Interviewer: We start with a nanobody modelled against a DUF1844 domain-containing protein from a Myxococcales bacterium.

The target sequence is MTDQSKTKKSEGSSIDFSGFVLSLAQSAAIDLGDAPHKDTGKVERDLPQAKQTIDILHLLRAKTQGNLDGDETRLLDGLLYQLQISFVEAQQLKK

The starting nanobody is DVQLQASGGGSVQAGGSLRLSCVASQNISNFFMMGWYRQVPGSQRERVALIVLRLILYAGSVEGRFTISRDNAKNSIYLQMNNLKPEDSAVYYCRAFNSGDYWGQGTQVTVSS

In silico complex, binder last:
Amino acid sequence: MTDQSKTKKSEGSSIDFSGFVLSLAQSAAIDLGDAPHKDTGKVERDLPQAKQTIDILHLLRAKTQGNLDGDETRLLDGLLYQLQISFVEAQQLKK
Amino acid sequence: DVQLQASGGGSVQAGGSLRLSCVASQNISNFFMMGWYRQVPGSQRERVALIVLRLILYAGSVEGRFTISRDNAKNSIYLQMNNLKPEDSAVYYCRAFNSGDYWGQGTQVTVSS
């Protein structure tokens, strides 16, 4: 039996909430210096941009309240918590 | 493009254990997320376990029984599944996210009572 080994490109219209949240969270993590930039491989902080992305995630959480299953809720809440801690840590390292 | 190959599924009696492996075709050291999902026919895939940065998440139904781990040297993640129950029967998929969303082929886990 042959399973699909590739991503579901033909189902791009189907919403994968966790993928969307992960994309935003990764952008924030990069701007916090927790992950390298994909293009350069370098770790560079941009705290104003990170703050903006974290705010977008908060907005998303507010707009989806009551419409997420438990797993989606734990993912979004866990990521926001971790990103907030990382933001505070990054502010302490800026010089 | 990242290729993910899941393996280690099989049949086991309730109370038993299995260890799933997922090998990536690329270096995973900088991957933002890797994890395991499972699906029963006719249902949506559900999250089983994820590693995202310093965050490790488990579905409530598997917490305390399953352990996810990551071995960057082998470009692999693992799912140690202990005290298996019939409701754990599913196709298990590995997933990676690093500026793209990648899914592996599934591996079947069947737990008989």

How does it sit?

Designer: Mostly against helices. Every structure and binding outcome here is a computer prediction, not a measurement. Numbering runs sequentially along each chain, with no antibody scheme.

The nanobody's CDR1 and CDR3 lie around the target's Leu22 and Gln26. From CDR2, Val52, Leu55 and Leu57 cover a greasy patch of target leucines. Two binder arginines form salt bridges, Arg54 with Glu89 and framework Arg47 with Asp71.

Interviewer: The binder's Met33, in CDR1, rests on the target's Leu22. What's the predicted effect of M33Y on binding?

Designer: Neutral. The pose shifts, but tyrosine still lies against Leu22, so the ring seems to do much the same job. The starting design remains our baseline, the best so far.

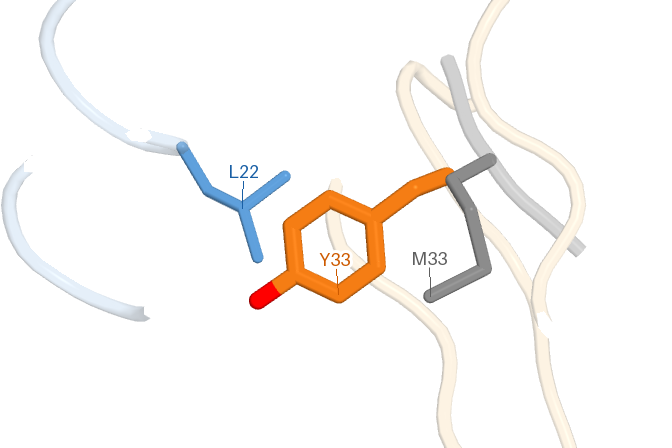
M33Y beside the target's Leu22, with the old side chain gray, the new one orange and target residues blue. The close-ups each come from a single predicted structure, whose polar contacts are dashed; some don't hold up in repeat predictions, and the text doesn't count them.

Interviewer: How does R54I look, replacing the CDR2 arginine paired with the target's Glu89?

Designer: Very poor: predicted binding deteriorates sharply, and the model can't place the mutant reliably. Isoleucine has neither the charge nor the reach for that salt bridge, which probably explains it.

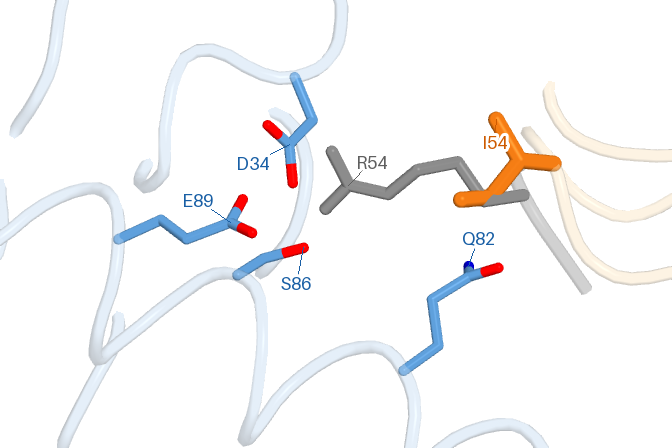
R54I with the target's Asp34, Gln82, Ser86 and Glu89.

Interviewer: In CDR3, Asp101 and Tyr102 have no consistent contact with the target. Would D101L/Y102R bind less well than the baseline?

Designer: No, it's expected to bind about as well. In a shifted pose, Leu101 meets the target's Lys8 and makes a backbone hydrogen bond to Ser10, which Arg102 grazes. These contacts near the target's N-terminus apparently add little overall, and neither swap is kept.

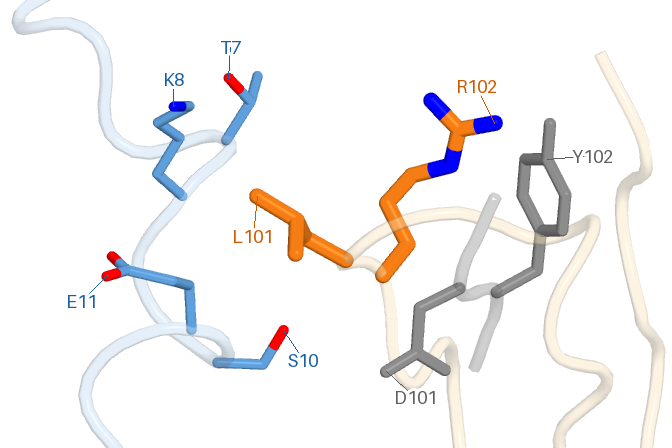
D101L/Y102R near the target's Lys8 and Ser10, with the old binder laid onto the new pose.

Interviewer: Phe32, in CDR1, lies across the target's Leu22, Ala25, Gln26 and Ala29. What happens if we go with F32T?

Designer: Predicted binding gets weaker, and no dependable pose emerges. Small alanines leave room on a helix face for a broad ring, and threonine probably can't cover that surface.

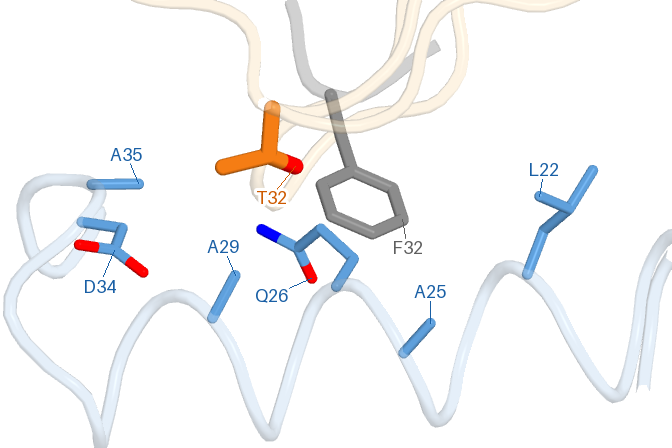
F32T with the target's Leu22, Ala25, Gln26 and Ala29.

Interviewer: Back to Arg54 and its bridge to the target's Glu89. Should R54V be avoided?

Designer: Yes, predicted binding drops, though less than with isoleucine, and the placement is again uncertain. Both swaps put a short, uncharged side chain opposite a glutamate, suggesting that the charge pairing matters.

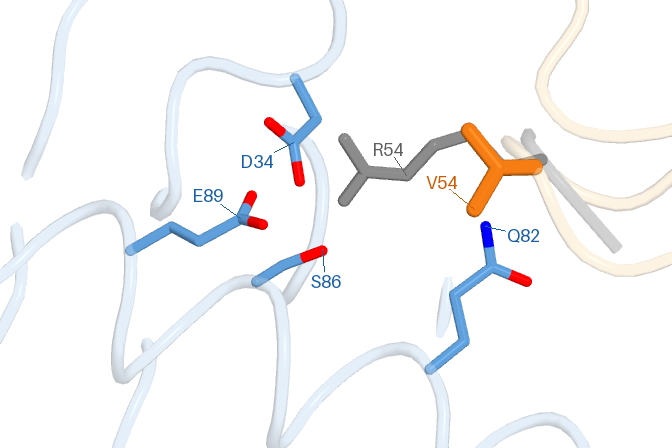
R54V with the target's Asp34, Gln82, Ser86 and Glu89.

Interviewer: Neither Arg95 nor Asp101 in CDR3 holds a steady target contact. What's the predicted effect of R95Y/D101N?

Designer: Negative, with no trustworthy pose. The contacts don't explain it, and this mutant alone can't tell us which swap is responsible.

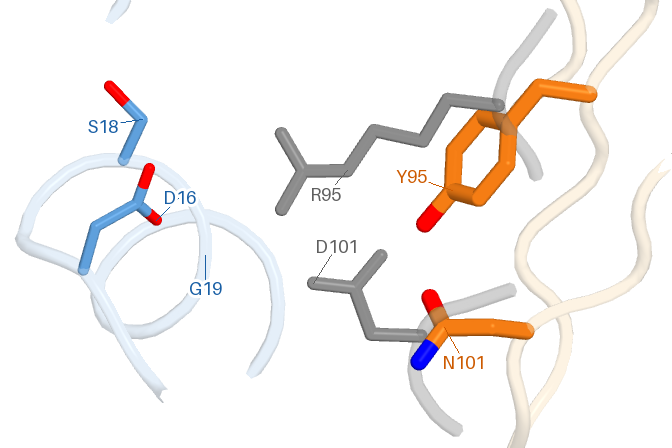
R95Y/D101N near the target's Asp16, Ser18 and Gly19.

Interviewer: How does D101N look by itself, at that same unengaged aspartate?

Designer: Promising: predicted binding improves, and this becomes the baseline. The pose shifts, Asn101 brushes the target's Lys8, and the binder's Asn98 gains a backbone hydrogen bond to Lys38. The benefit may come from how the loop settles, since Asn101 itself touches so little. It also points to R95Y as the trouble in the previous pair.

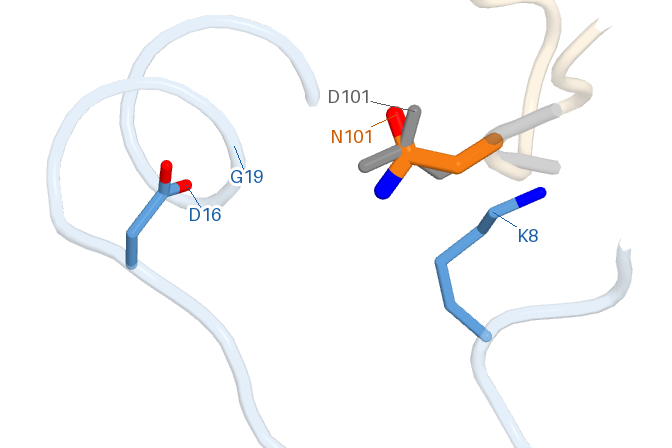
D101N with the target's Lys8, Asp16 and Gly19.

Interviewer: Phe32 still covers the target's helix from Leu22 to Ala29, while Tyr58 in CDR2 has no lasting contact. Would F32Y/Y58R bind less well than the new baseline?

Designer: Yes, less well, by the prediction. Tyr32 hydrogen-bonds to the backbone of the target's Ala25 and keeps Ala25 and Gln26 covered, but loses Leu22 and Ala29. Arg58 only skims the target's Arg74, and the binder's Leu55 picks up Gln82. Lost packing or the meeting of like charges could be the cost; we can't separate them.

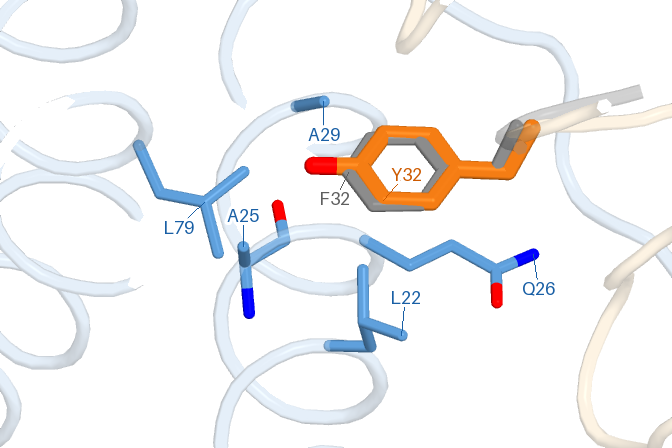
F32Y with the target's Leu22, Ala25, Gln26 and Ala29.

Interviewer: Leu53, in CDR2, lightly touches the target's Ala29 and Asp34. What happens with L53N?

Designer: Modelled binding weakens, even though Asn53 makes a hydrogen bond to the target's Gln82. That bond may not repay the loss of leucine's nonpolar bulk.

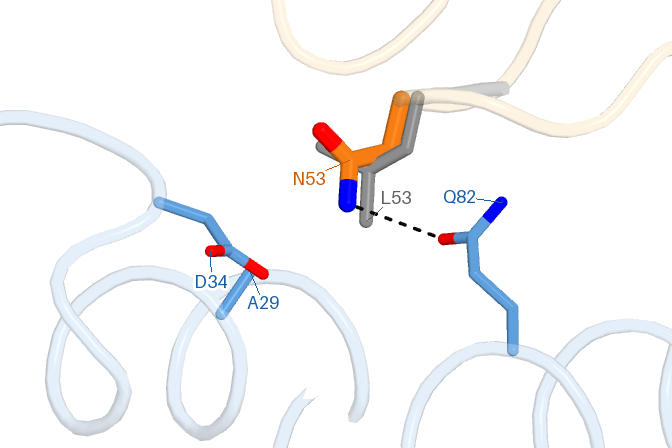
L53N with the target's Ala29, Asp34 and Gln82.

Interviewer: And should L53V be avoided, at the same leucine?

Designer: Yes, predicted binding drops steeply, and the model finds no convincing pose. Valine is nonpolar too, so size or shape may matter here, although leucine's light contacts hardly explain so large a loss.

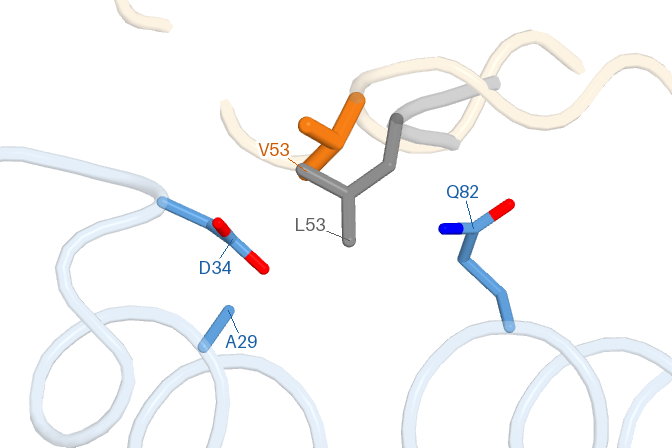
L53V with the target's Ala29, Asp34 and Gln82.

Interviewer: In the baseline's CDR3, Phe97 sits on the target's Leu22 and Ser23, and Tyr102 now hydrogen-bonds to Lys38. What's the predicted effect of F97S/Y102A?

Designer: Positive, so both swaps join D101N in the baseline. Ser97 hydrogen-bonds to the target's Gln26, while Ala102 has no regular contact. The pose shifts: the binder's Gly60 gains a backbone hydrogen bond to Asp71, and Asn98 now bonds to Gln26 through the backbone. Meanwhile, the binder's Met33 leaves Leu22 and Arg47 loses its bridge to Asp71. Shedding two rings may let the nanobody seat better, but neither swap can take the credit alone.

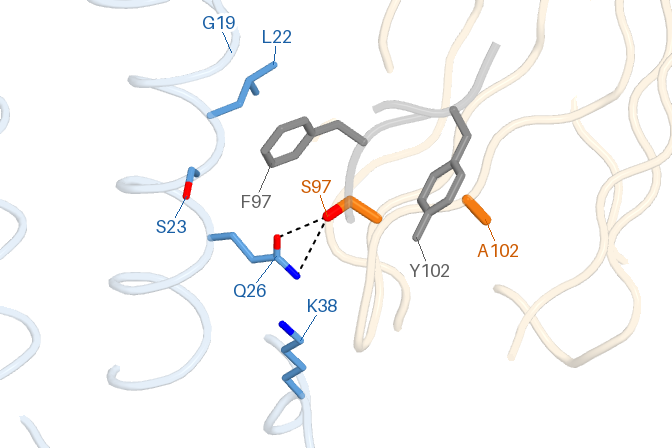
F97S/Y102A with the target's Leu22, Ser23, Gln26 and Lys38.

Interviewer: Phe32 now rests on the target's Ala25, Gln26 and Ala29. How does F32M look?

Designer: Very poor. Predicted binding falls a long way, with no reliable pose. Methionine is hydrophobic but flexible, so this patch may need the flat, rigid shape of a ring.

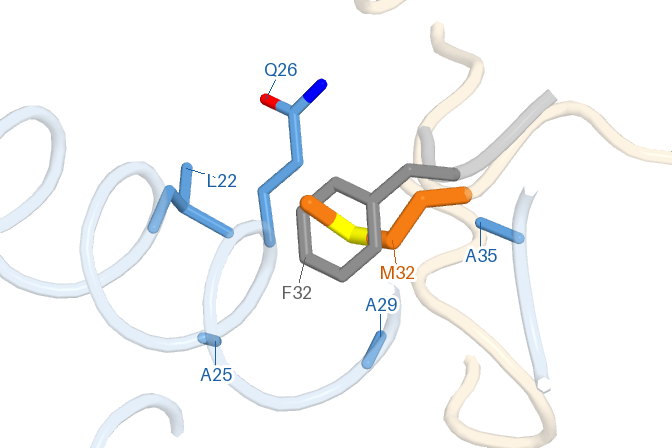
F32M with the target's Leu22, Ala25, Gln26 and Ala29.

Interviewer: Ile56, in CDR2, makes no persistent target contact. Would I56T bind less well than the baseline?

Designer: No, about as well in the model. Threonine doesn't engage the target either, which probably explains the indifference. Ile56 stays.

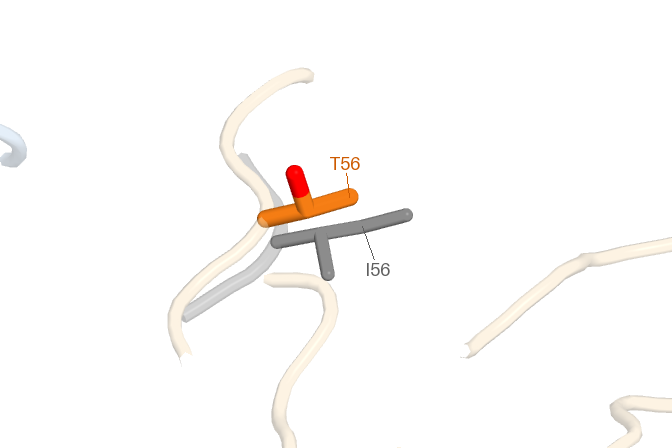
I56T, with no target residue close enough to be drawn.

Interviewer: What happens if F32Q replaces the ring over the target's Ala25, Gln26 and Ala29?

Designer: Predicted binding gets much weaker, and the pose is uncertain. A polar amide is probably a poor cover for alanine methyl groups. Every mutant that replaces this phenylalanine has fared worse.

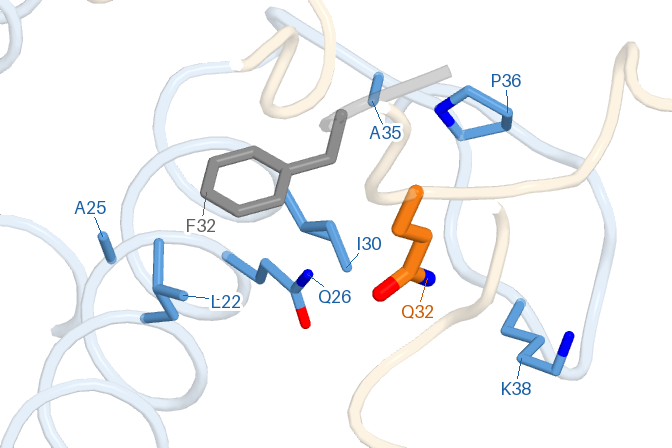
F32Q with the target's Leu22, Ala25 and Gln26.

Interviewer: In CDR2, Leu55 lies on the target's Gly78 and Leu79, and Leu57 on Arg74 and Leu75. Should L55Q/L57G be avoided?

Designer: Yes, predicted binding drops heavily, and the model can't settle on a placement. One leucine turns polar and the other loses its side chain, which likely strips the hydrophobic cover from that helix. How the loss divides between them is unknown.

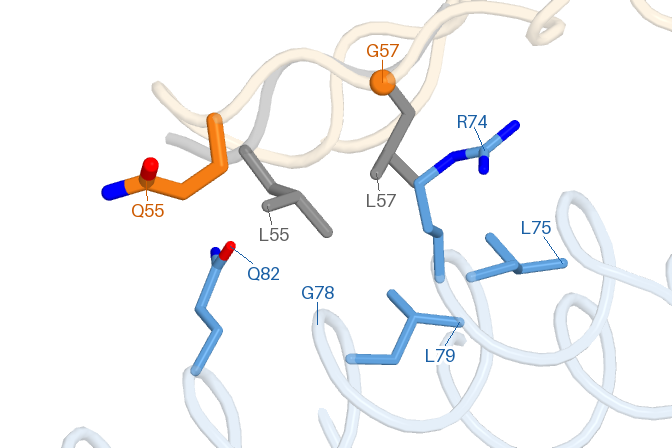
L55Q/L57G laid onto the earlier design's pose, with the target's Arg74, Leu75, Gly78 and Leu79.

Interviewer: Asn30, in CDR1, leans on the target's Pro36. What's the predicted effect of N30G?

Designer: Neutral. Glycine makes only glancing contact with the target's loop at Asp34, Ala35 and Pro36, so the asparagine side chain seems to contribute little. The baseline is unchanged.

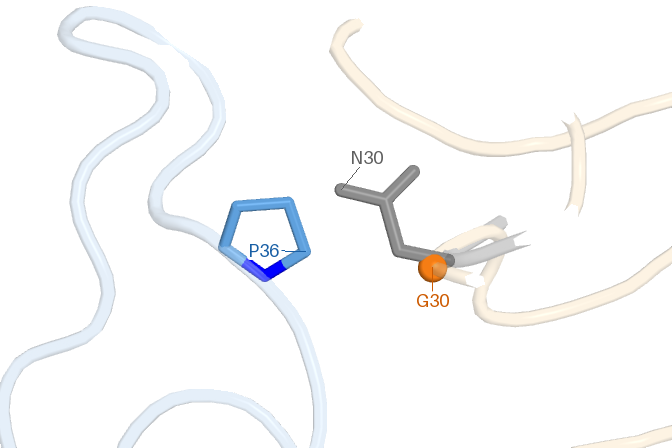
N30G beside the target's Pro36.

Interviewer: How does L57W look, changing the leucine on the target's Arg74 and Leu75?

Designer: Very promising: predicted binding improves greatly, and the baseline takes the swap. Trp57 keeps those contacts, extends onto the target's Asp71 and hydrogen-bonds to its backbone. The binder's Tyr58 gains a backbone hydrogen bond to Arg74, and Met33 returns to Leu22. Tryptophan probably suits this spot because it offers both a broad nonpolar face and a ring NH that can donate a hydrogen bond.

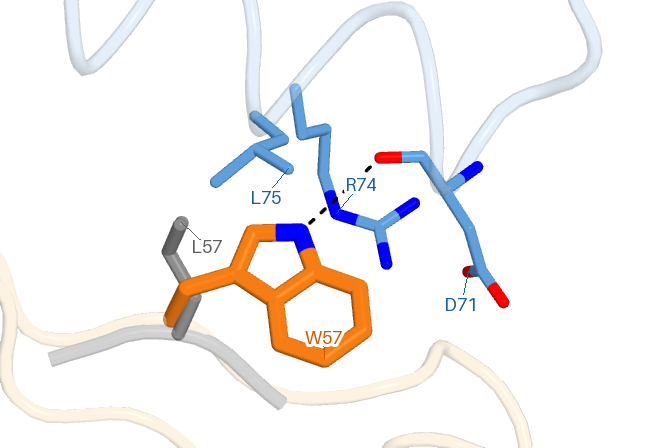
L57W with the target's Asp71, Arg74 and Leu75.

Interviewer: Leu53 now nestles against the target's Ala29, Asp34 and Gln82. Would L53I bind less well than this baseline?

Designer: No, it's predicted to bind about as well. Ile53 keeps Asp34 and Gln82 but loses Ala29, while the binder's Arg54 adds hydrogen bonds to Ser86 and, through the backbone, Gln82. Isoleucine preserves leucine's nonpolar bulk, which may be why it's tolerated where asparagine and valine, on an earlier baseline, were not. Leu53 stays.

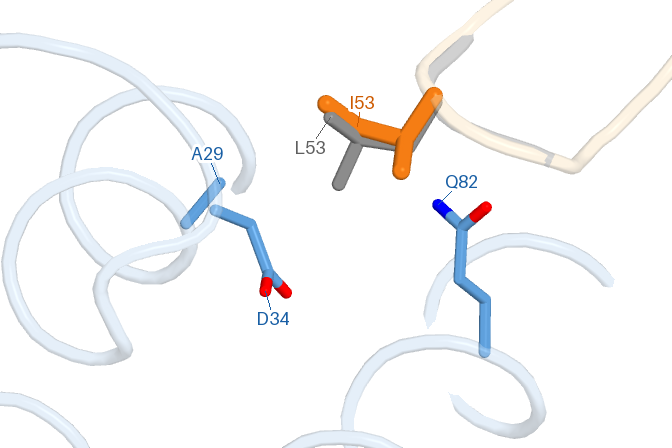
L53I with the target's Ala29, Asp34 and Gln82.

Interviewer: Which design comes out best overall?

Designer: The one carrying L57W/F97S/D101N/Y102A. It's predicted to bind far better than the start, with a confidently modelled interface.

Its sequence is DVQLQASGGGSVQAGGSLRLSCVASQNISNFFMMGWYRQVPGSQRERVALIVLRLIWYAGSVEGRFTISRDNAKNSIYLQMNNLKPEDSAVYYCRASNSGNAWGQGTQVTVSS

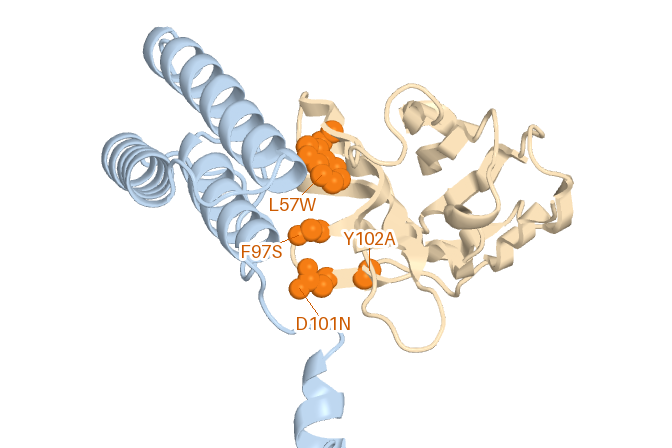
The final complex, with the target pale blue, the binder pale orange and side chains that differ from the start as orange spheres.

Interviewer: So what does this target want from a binder?

Designer: The predictions favor broad nonpolar cover on its helices. That means phenylalanine at binder position 32 over Ala25, Gln26 and Ala29, and tryptophan at 57 against Asp71, Arg74 and Leu75. Between them, the binder's Met33, Val52 and Leu55 cover Leu22, Gly78 and Leu79, and position 53 suits a leucine-sized hydrophobic side chain.

Around that core, they favor arginine at 54 for the target's Glu89, and asparagine over aspartate at 101. Serine at 97, bonding to Gln26, is favored together with alanine at 102. In the final pose, the binder's Arg47 also pairs with Asp16.

They argue against replacing Phe32, putting short hydrophobic residues at 54, shrinking Leu53 or making it polar, giving up the hydrophobic side chains at 55 and 57 together, and probably tyrosine at 95. Positions 30 and 56 look more forgiving. A new hydrogen bond alone is no guarantee of better predicted binding; the largest gain here comes with one that adds to the packing already there.